# Designing an antibody Fv against a GIY-YIG domain protein

The target was a GIY-YIG domain-containing protein from candidate division MSBL1, possibly a single domain of a longer chain. The site combined neighbouring strands and loops with two flanking helical patches. Every structure and binding effect described here was predicted by computation, not measured.

Target sequence: MYYVYMLRLSDNSIYTGFTSDLEGRIKAHKSGRGSKYVKGRLPLKLVYVEKHKSRSEVMHRENQIKKWSKEKKEKLIQNQKPLKP

Starting antibody: VH: EVQLQESGPSLVKPSQTLSLTCSVTGDSSNQMYWSWIRKFPGNKLEYMGYIDIFGFAQYHPSLKSRISITRDTSKNQYYLQLNSVTTEDTATYYCASEEVMVWGAGTTVTVSS VL: DIVLTQSPATLSVTPGDSVSLSCRASQSVGTNLHWYQQKSHESPRLLIKYAKDLESGIPSRFSGSGSGTDFTLSINSVETEDFGMYFCQQSLSIFDTFGGGTKLEIK

Computed backbone of the complex, before any changes:
């Protein structure tokens, strides 16, 4: 199982990522070991999760979402109920 | 639908630890995080912090040295600890779920000698 | 923290009047602003989510508008059950903030 996720960061920006281990990835981000971009903008809040069956599907979805405006990402967060990991 | 209910002492002495429980019932399968909020006399609301589905908590900087938020997933309960309380911590305490909040009933805590 | 400033602090009206309550944010929150009603000794009740979306079960006389920094809650033809406190909440930042409230009271 693969996940697209979104984090609210301390500057109110949205970070989009993908992973096969959501809990482990979020723990890495919180400890400053995930990405330099996120480390500089801690604390974070997990605000969106989306499940996918394959790595190719989740990578395609992430690449699609990364092209979106902040407003479109905000609308996605607002309109889709979070799924239990 | 989810329902939240706070429980704990109504009176706490200065310098003691305030401990509250949030009990969650109903369908909580779509909930991403749970928050503690307090309302002071005079109706000012303060967001204290939250805990997410992985048990990771974040605390408002004004409280970070005194606050702990924990959970027991087997009981579907969320806990607030606030250490070293003063009369300024007298408030009605709420737990809430999600960013568009479903609020608990609230519990009034008085900090007094 | 994002400061939410509500005005007026108190609004005295007769049932049947139409009213507007203001919430102004110190910086843009986009549409991440929500409106609640709180009566004495009750928990807050969600009225409007995401600036303009009426919550299920809330009477249609309630409506919300705005985006960015300026938001309005409107009550068309106030009923006796509508008296109480109204406050806004922003959920854009990691730590939510709340307006100081508007008390809607009978004239």
């Amino acid at each position: 199982m693969y996940y697209v996720y979104m984090l609210r960061l301390s500057d109110n920006s949205i970070y989009t990522g993908f992973t096969s281990d959501l809990e482990g990835r979020i723990k890495a981000h919180k400890s400053g070991r995930g990405s330099k971009y996120v480390k500089g903008r801690l604390p974070l809040k997990l605000v969106y999760v989306e499940k996918h069956k394959s790595r190719s599907e989740v990578m395609h979805r992430e690449n699609q979402i990364k092209k979106w405006s902040k407003e479109k990402k905000e609308k996605l967060i607002q309109n889709q109920k979070p799924l239990k990991p | 639908e989810v329902q939240l209910q706070e429980s704990g002492p109504s009176l706490v002495k200065p310098s003691q630890t305030l401990s509250l429980t949030c009990s969650v019932t109903g369908d909580s399968s779509n909930q991403m995080y749970w928050s503690w909020i307090r309302k002071f006399p005079g109706n000012k609301l303060e967001y204290m912090g939250y805990i997410d589905i992985f048990g990771f908590a974040q605390y408002h900087p004004s409280l970070k040295s005194r606050i702990s938020i924990t959970r027991d997933t087997s009981k579907n309960q969320y806990y607030l600890q606030l250490n070293s309380v003063t009369t300024e911590d007298t408030a009605t305490y709420y737990c809430a779920s999600e960013e568009v909040m479903v609020w608990g009933a609230g519990t009034t805590v008085t900090v007094s000698s | 923290d994002i400061v939410l400033t509500q005005s007026p602090a108190t609004l005295s009206v007769t049932p049947g009047d139409s009213v507007s309550l203001s919430c102004r944010a110190s910086q843009s929150v986009g549409t991440n602003l929500h409106w609640y009603q709180q009566k004495s000794h009750e928990s807050p009740r969600l009225l409007i989510k995401y600036a303009k979306d009426l919550e299920s079960g809330i009477p249609s006389r309630f409506s919300g508008s705005g985006s960015g920094t300026d938001f309005t809650l409107s009550i068309n033809s106030v009923e006796t059950e509508d008296f109480g406190m109204y406050f806004c909440q922003q959920s854009l930042s990691i730590f939510d903030t709340f307006g100081g409230g508007t008390k809607l009271e009978i004239k």

Residues are numbered sequentially along each chain. Antibody residues are labelled heavy-chain or light-chain, and all others belong to the target.

## The light-chain loops and heavy-chain CDR2

The first variant, with isoleucine in place of light-chain Thr31, was expected to reduce affinity sharply relative to the start. The threonine had hydrogen-bonded to Gln78, and the variant had no reliable binding pose. A purely hydrophobic side chain may sit poorly beside that polar amide.

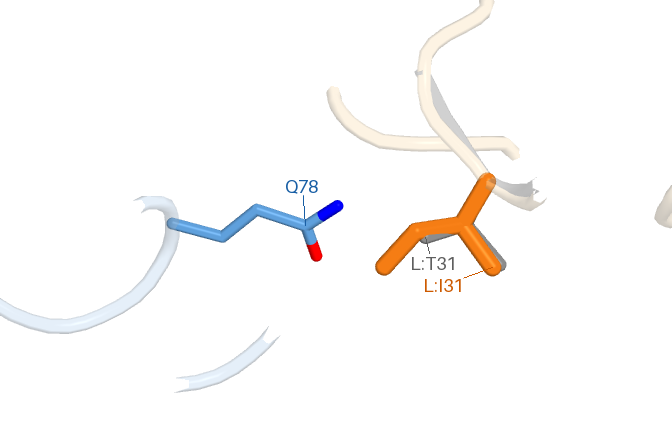
Isoleucine at light-chain 31 near Gln78, overlaid on the earlier pose, with the old side chain gray, the new one orange and the target blue. Each close-up shows one of several predicted models, with close polar atoms joined by dashes; a bond that most other predictions lack is treated as absent in the text.

Glycine in place of light-chain Ser93 was expected to enhance affinity. Both residues only grazed Asn12 and Lys45. Elsewhere, heavy-chain Phe54 gained packing on Leu46, while light-chain Asp96 lost its salt bridge to Lys45. Glycine's backbone freedom may have helped the loop settle, although the contacts did not establish this. This variant became the running best.

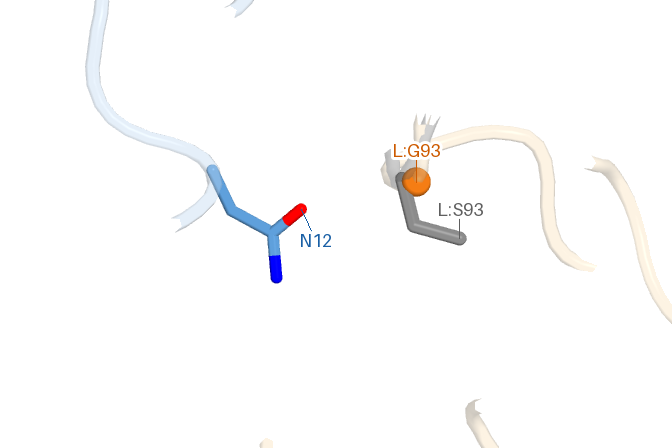
Glycine in place of light-chain Ser93, beside Asn12.

Phenylalanine in place of heavy-chain Tyr50, together with lysine in place of light-chain Tyr50, was expected to reduce affinity. The phenylalanine still packed on Lys45 but, lacking a hydroxyl, lost the hydrogen bond to the Leu44 backbone. The lysine preserved packing on Gln78. The missing bond was a plausible cause, though neither mutation was tested alone.

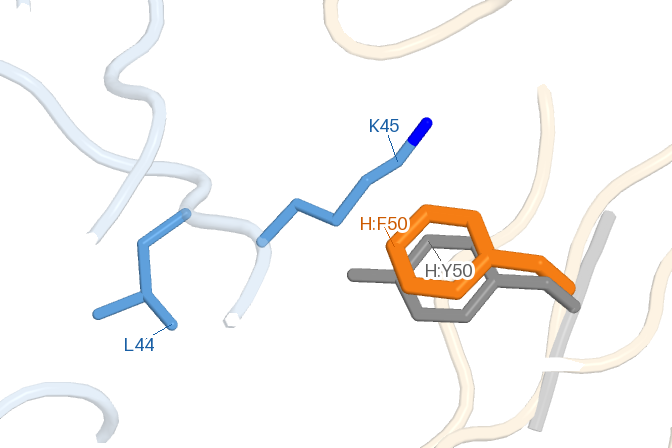
Phenylalanine in place of heavy-chain Tyr50, with Leu44 and Lys45.

A reduction in affinity was also expected from phenylalanine in place of light-chain Ile94. The isoleucine had nestled among Arg8, Leu9, Pro43, Leu44 and Lys45, with a backbone hydrogen bond to Lys45. The ring kept most of the packing and reached Ser10, but lost Arg8 and that bond. Hydrogen bonds from heavy-chain Tyr50 and light-chain Leu92 disappeared too, although heavy-chain Tyr33 gained one. The larger ring probably nudged the loop out of position.

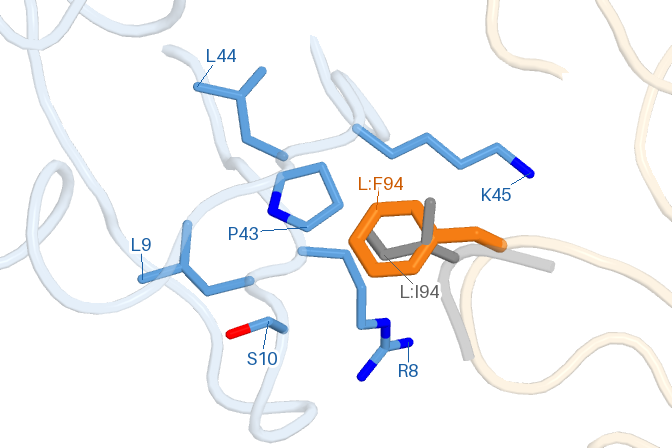
Phenylalanine in place of light-chain Ile94, among Arg8, Leu9, Ser10 and Pro43 to Lys45.

## The central strand and flanking helices

With tryptophan in place of heavy-chain Tyr33 and proline in place of light-chain Ile94, affinity was expected to fall steeply. Both original residues had packed on Lys45, and no dependable pose remained. Tryptophan adds bulk, while proline constrains the backbone and cannot donate a hydrogen bond, so either could have spoiled the fit.

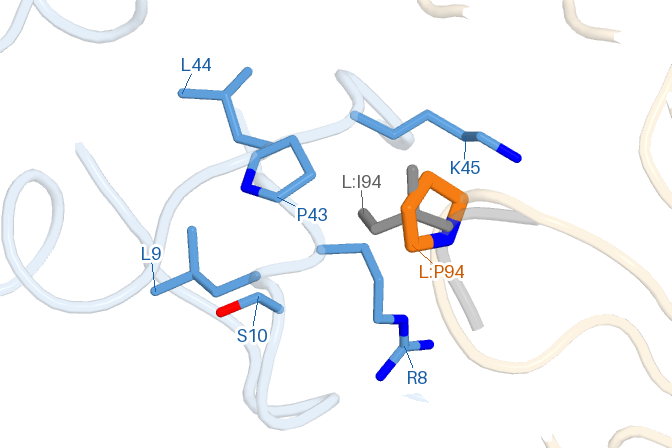
Proline at light-chain 94, overlaid on the earlier pose near Arg8 to Ser10 and Pro43 to Lys45.

Lysine in place of heavy-chain Met32, plus glutamine in place of heavy-chain Phe56, was expected to reduce affinity greatly. The methionine had lain across Leu46, Val47 and Tyr48, and the phenylalanine against Ile26, Lys27 and Lys30. The variant could not be placed with confidence, perhaps because two hydrophobic contacts had turned polar at once.

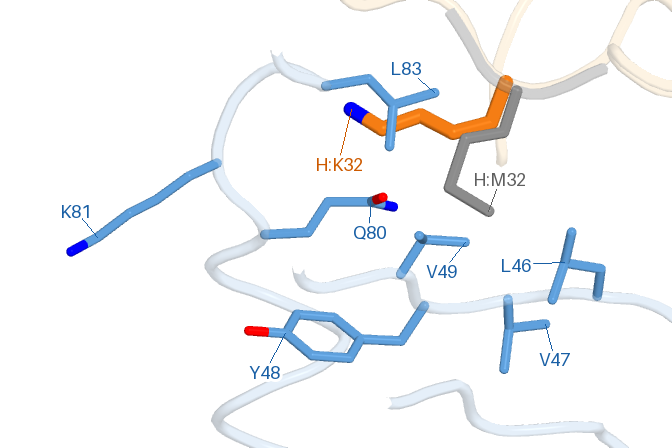
Lysine at heavy-chain 32, overlaid on the earlier pose near Leu46 to Val49, Gln80, Lys81 and Leu83.

The next variant had glutamine in place of heavy-chain Phe54 and glycine in place of light-chain Tyr50, and its expected affinity was much reduced. One ring had covered Leu22, Glu23 and Leu46, and the other had rested on Gln78. Without them the pose was uncertain, and the loss could not be assigned to either mutation.

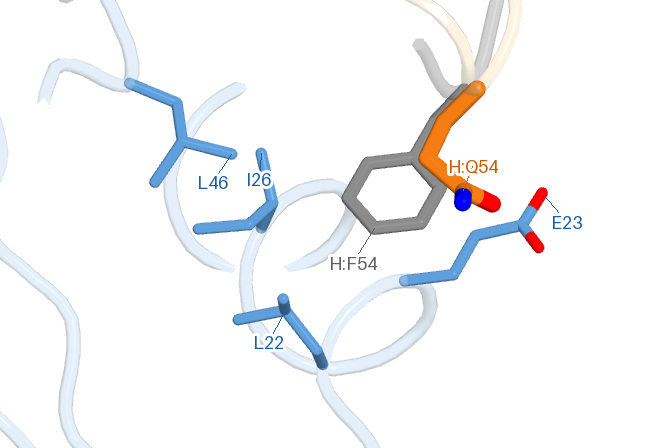
Glutamine at heavy-chain 54, overlaid on the earlier pose near Leu22, Glu23, Ile26 and Leu46.

Tyrosine in place of heavy-chain Phe56, with serine in place of light-chain Tyr50, was expected to leave affinity about unchanged. The new tyrosine packed only on Lys30, giving up Ile26 and Lys27. The serine hydrogen-bonded to Gln78, while light-chain Thr31 stopped doing so. New packing on Val49, Leu46 and Ile77 may have offset the losses. The running best stayed as it was.

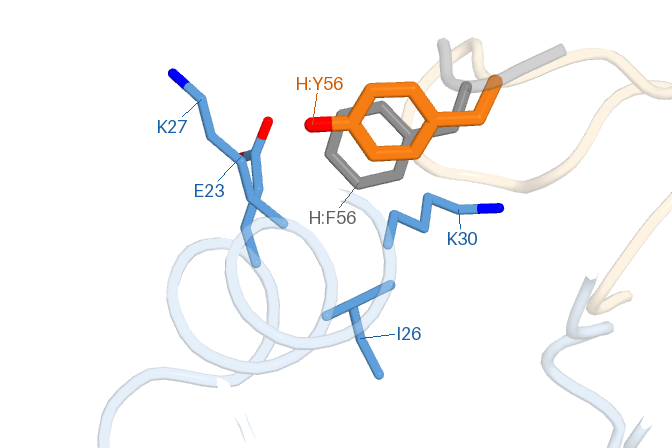
Tyrosine in place of heavy-chain Phe56, with Glu23, Ile26, Lys27 and Lys30.

## Around Asn12, Lys45 and the heavy-chain rim

Alanine in place of heavy-chain Ser29, combined with tyrosine in place of light-chain Gly93, was expected to reduce affinity markedly. The serine had only brushed Leu83, and the alanine made no lasting contact. The tyrosine packed on Asn12, and heavy-chain Glu98 gained a salt bridge to Lys45. These contacts did not explain the result, though the loop may have needed glycine's small size or flexibility.

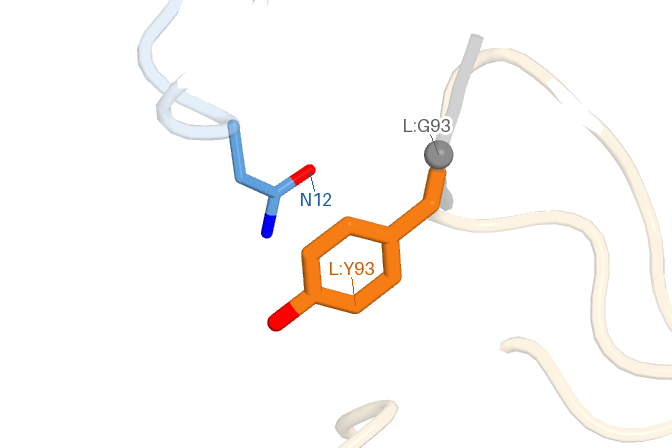
Tyrosine in place of light-chain Gly93, beside Asn12.

A large drop in affinity was expected for serine in place of heavy-chain Tyr33 with proline in place of heavy-chain Ala57. The tyrosine had packed on Lys45, whereas the alanine had hardly reached Lys30. No trustworthy pose emerged. Serine may have been too small to cover the lysine's hydrocarbon stem, or proline may have distorted CDR-H2.

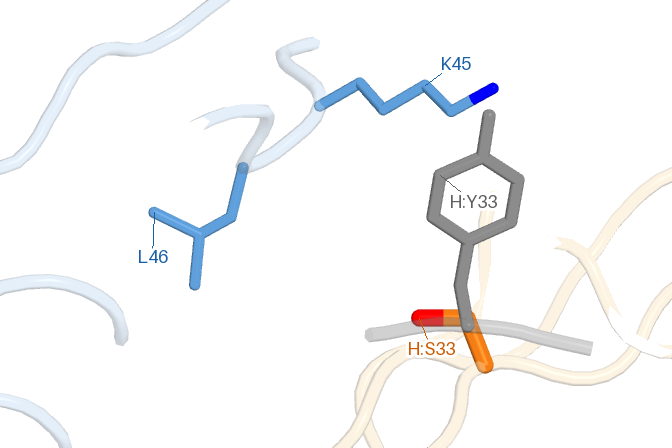
Serine in place of heavy-chain Tyr33, near Lys45 and Leu46.

On its own, lysine in place of heavy-chain Phe56 was expected to reduce affinity severely. The ring had packed on Ile26, Lys27 and Lys30, and the variant had no well-defined pose. A positive charge beside two target lysines was probably unfavorable, on top of the lost aromatic surface.

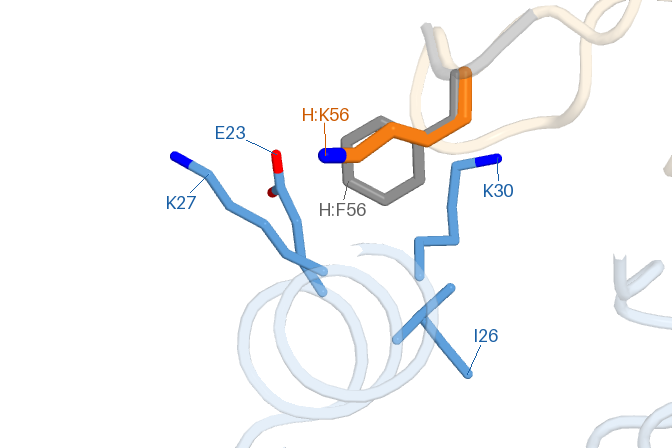
Lysine at heavy-chain 56, overlaid on the earlier pose near Glu23, Ile26, Lys27 and Lys30.

Leucine in place of both heavy-chain Ser29 and heavy-chain Ile53 was expected to cut affinity substantially. The original residues had only skimmed Leu83, yet the variant lacked a reliable pose. Such slight contacts did not account for the loss, which may instead have reflected altered loop shapes.

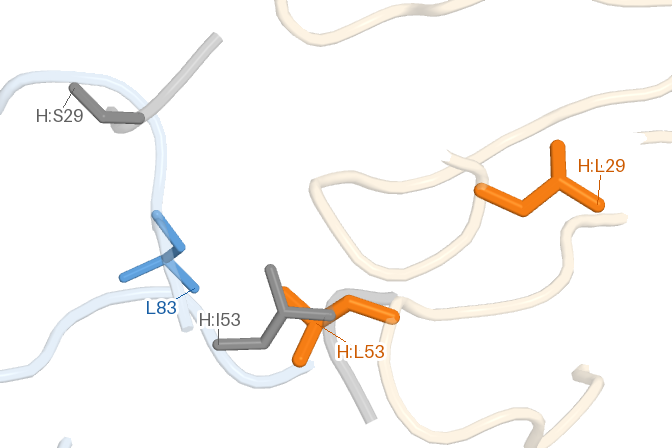
Leucines in place of heavy-chain Ser29 and Ile53, near Leu83.

## The CDR3 loops and the heavy-chain flank

Glutamine in place of heavy-chain Glu98, together with asparagine in place of light-chain Leu92, was expected to enhance affinity. The glutamate had made no consistent contact, and the glutamine only grazed Val47 and Gln80. The leucine had packed on Arg8 and Asn12, with a backbone hydrogen bond to Arg8, whereas the asparagine hydrogen-bonded to Lys70.

Heavy-chain Glu99 also gained a salt bridge to Arg8, and heavy-chain Met32 and Ile53 added packing on Val49 and Leu46. Light-chain Thr31 lost its bond to Gln78, which was thus apparently dispensable. An amide may have suited this charged patch better than leucine, but the credit belonged to the pair. Both mutations joined light-chain Gly93 in the running best.

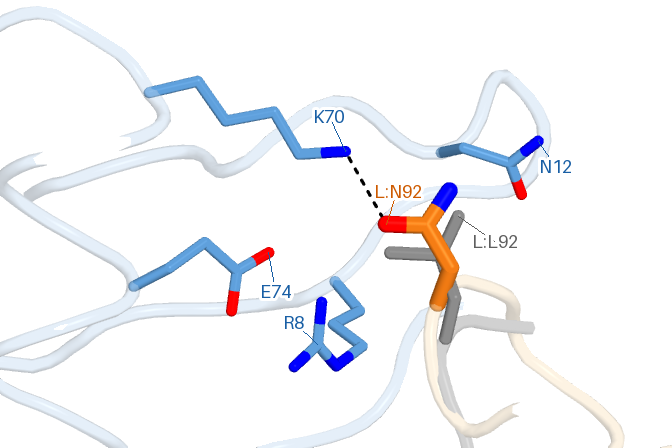
Asparagine in place of light-chain Leu92, with Arg8, Asn12, Lys70 and Glu74.

Proline in place of heavy-chain Phe54 was expected to reduce affinity drastically. The antibody adopted a different pose, with the proline on Tyr15 rather than Leu22, Glu23 and Leu46. This suggested that the ring had helped anchor the original orientation.

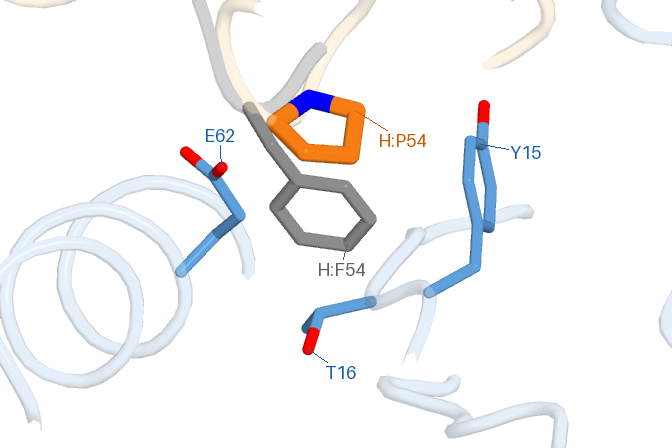
Proline in place of heavy-chain Phe54, with the old binder overlaid on the new pose near Tyr15, Thr16 and Glu62.

Affinity was expected to decline with threonine in place of heavy-chain Ser29 and aspartate in place of heavy-chain Gln58. The threonine turned a glancing contact into a hydrogen bond between its backbone and that of Leu83. The aspartate traded packing on Pro43 for a salt bridge to Lys30. Across the interface, however, light-chain Gln27 and Gly93 lost hydrogen bonds to Asn12 and Lys45, which may have outweighed the gains.

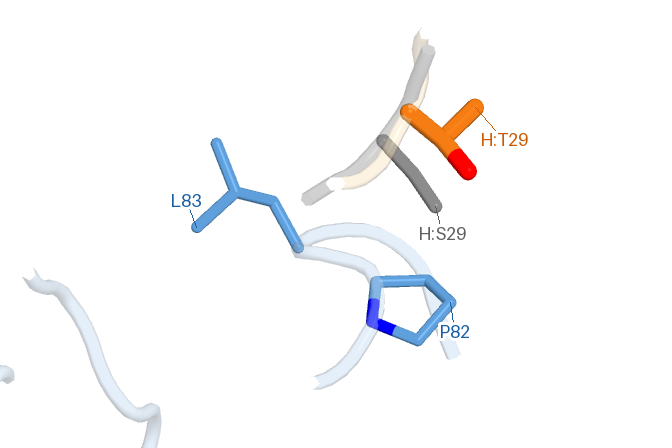
Threonine in place of heavy-chain Ser29, beside Pro82 and Leu83.

Asparagine in place of heavy-chain Phe54 was expected to reduce affinity strongly. No convincing pose survived the removal of the ring from Leu22, Glu23 and Leu46. As with glutamine and proline here, the likely problem was too little hydrophobic surface to cover the two leucines.

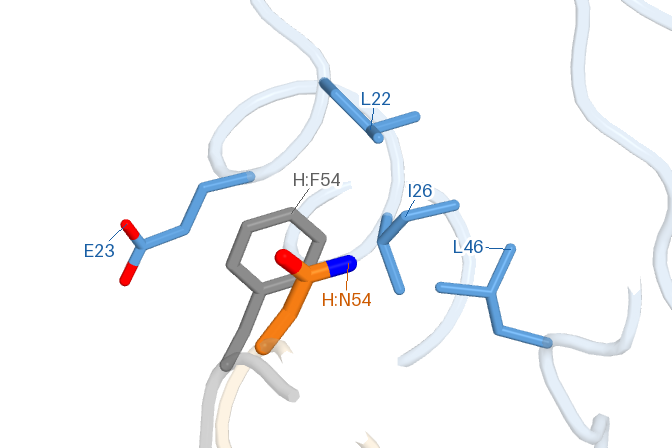
Asparagine at heavy-chain 54, overlaid on the earlier pose near Leu22, Glu23, Ile26 and Leu46.

## What the target wants from a binder

The best design overall carried light-chain Asn92, light-chain Gly93 and heavy-chain Gln98. Its interface was confidently modelled, and it was expected to have greatly enhanced affinity over the start.

Final antibody: VH: EVQLQESGPSLVKPSQTLSLTCSVTGDSSNQMYWSWIRKFPGNKLEYMGYIDIFGFAQYHPSLKSRISITRDTSKNQYYLQLNSVTTEDTATYYCASQEVMVWGAGTTVTVSS VL: DIVLTQSPATLSVTPGDSVSLSCRASQSVGTNLHWYQQKSHESPRLLIKYAKDLESGIPSRFSGSGSGTDFTLSINSVETEDFGMYFCQQSNGIFDTFGGGTKLEIK

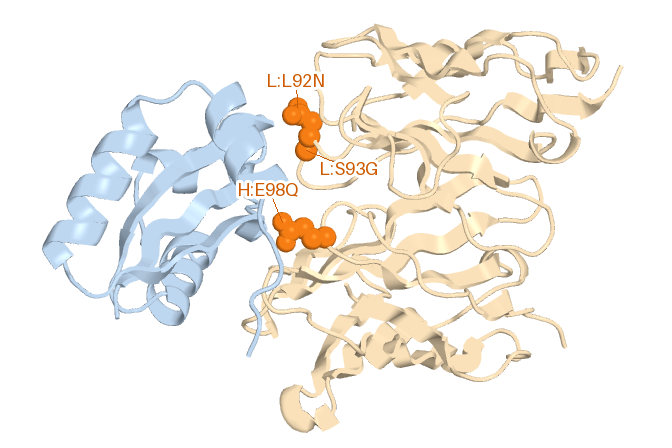
The final complex, with the target pale blue, the antibody pale orange and the changed side chains as orange spheres.

The predictions favored hydrophobic cover on the heavy-chain side: Phe54 over the target's Leu22 and Leu46, an aromatic ring at position 56 against the Ile26 to Lys30 stretch, and Met32 along Leu46 to Val49. At the centre, they favored surrounding Lys45 with heavy-chain Tyr33 and Tyr50 and a compact, branched light-chain Ile94, supported by flexible light-chain Gly93 and a salt bridge from light-chain Asp96.

The polar flank was best served by polar partners, with light-chain Asn92 on Lys70, light-chain Asn32 on Glu74 and heavy-chain Glu99 on Arg8. The predictions argued against asparagine or proline at heavy-chain 54, lysine at heavy-chain 56, isoleucine at light-chain 31 and a bulky ring at light-chain 94. They also cautioned against counting on a new salt bridge or hydrogen bond when it came at the expense of established contacts.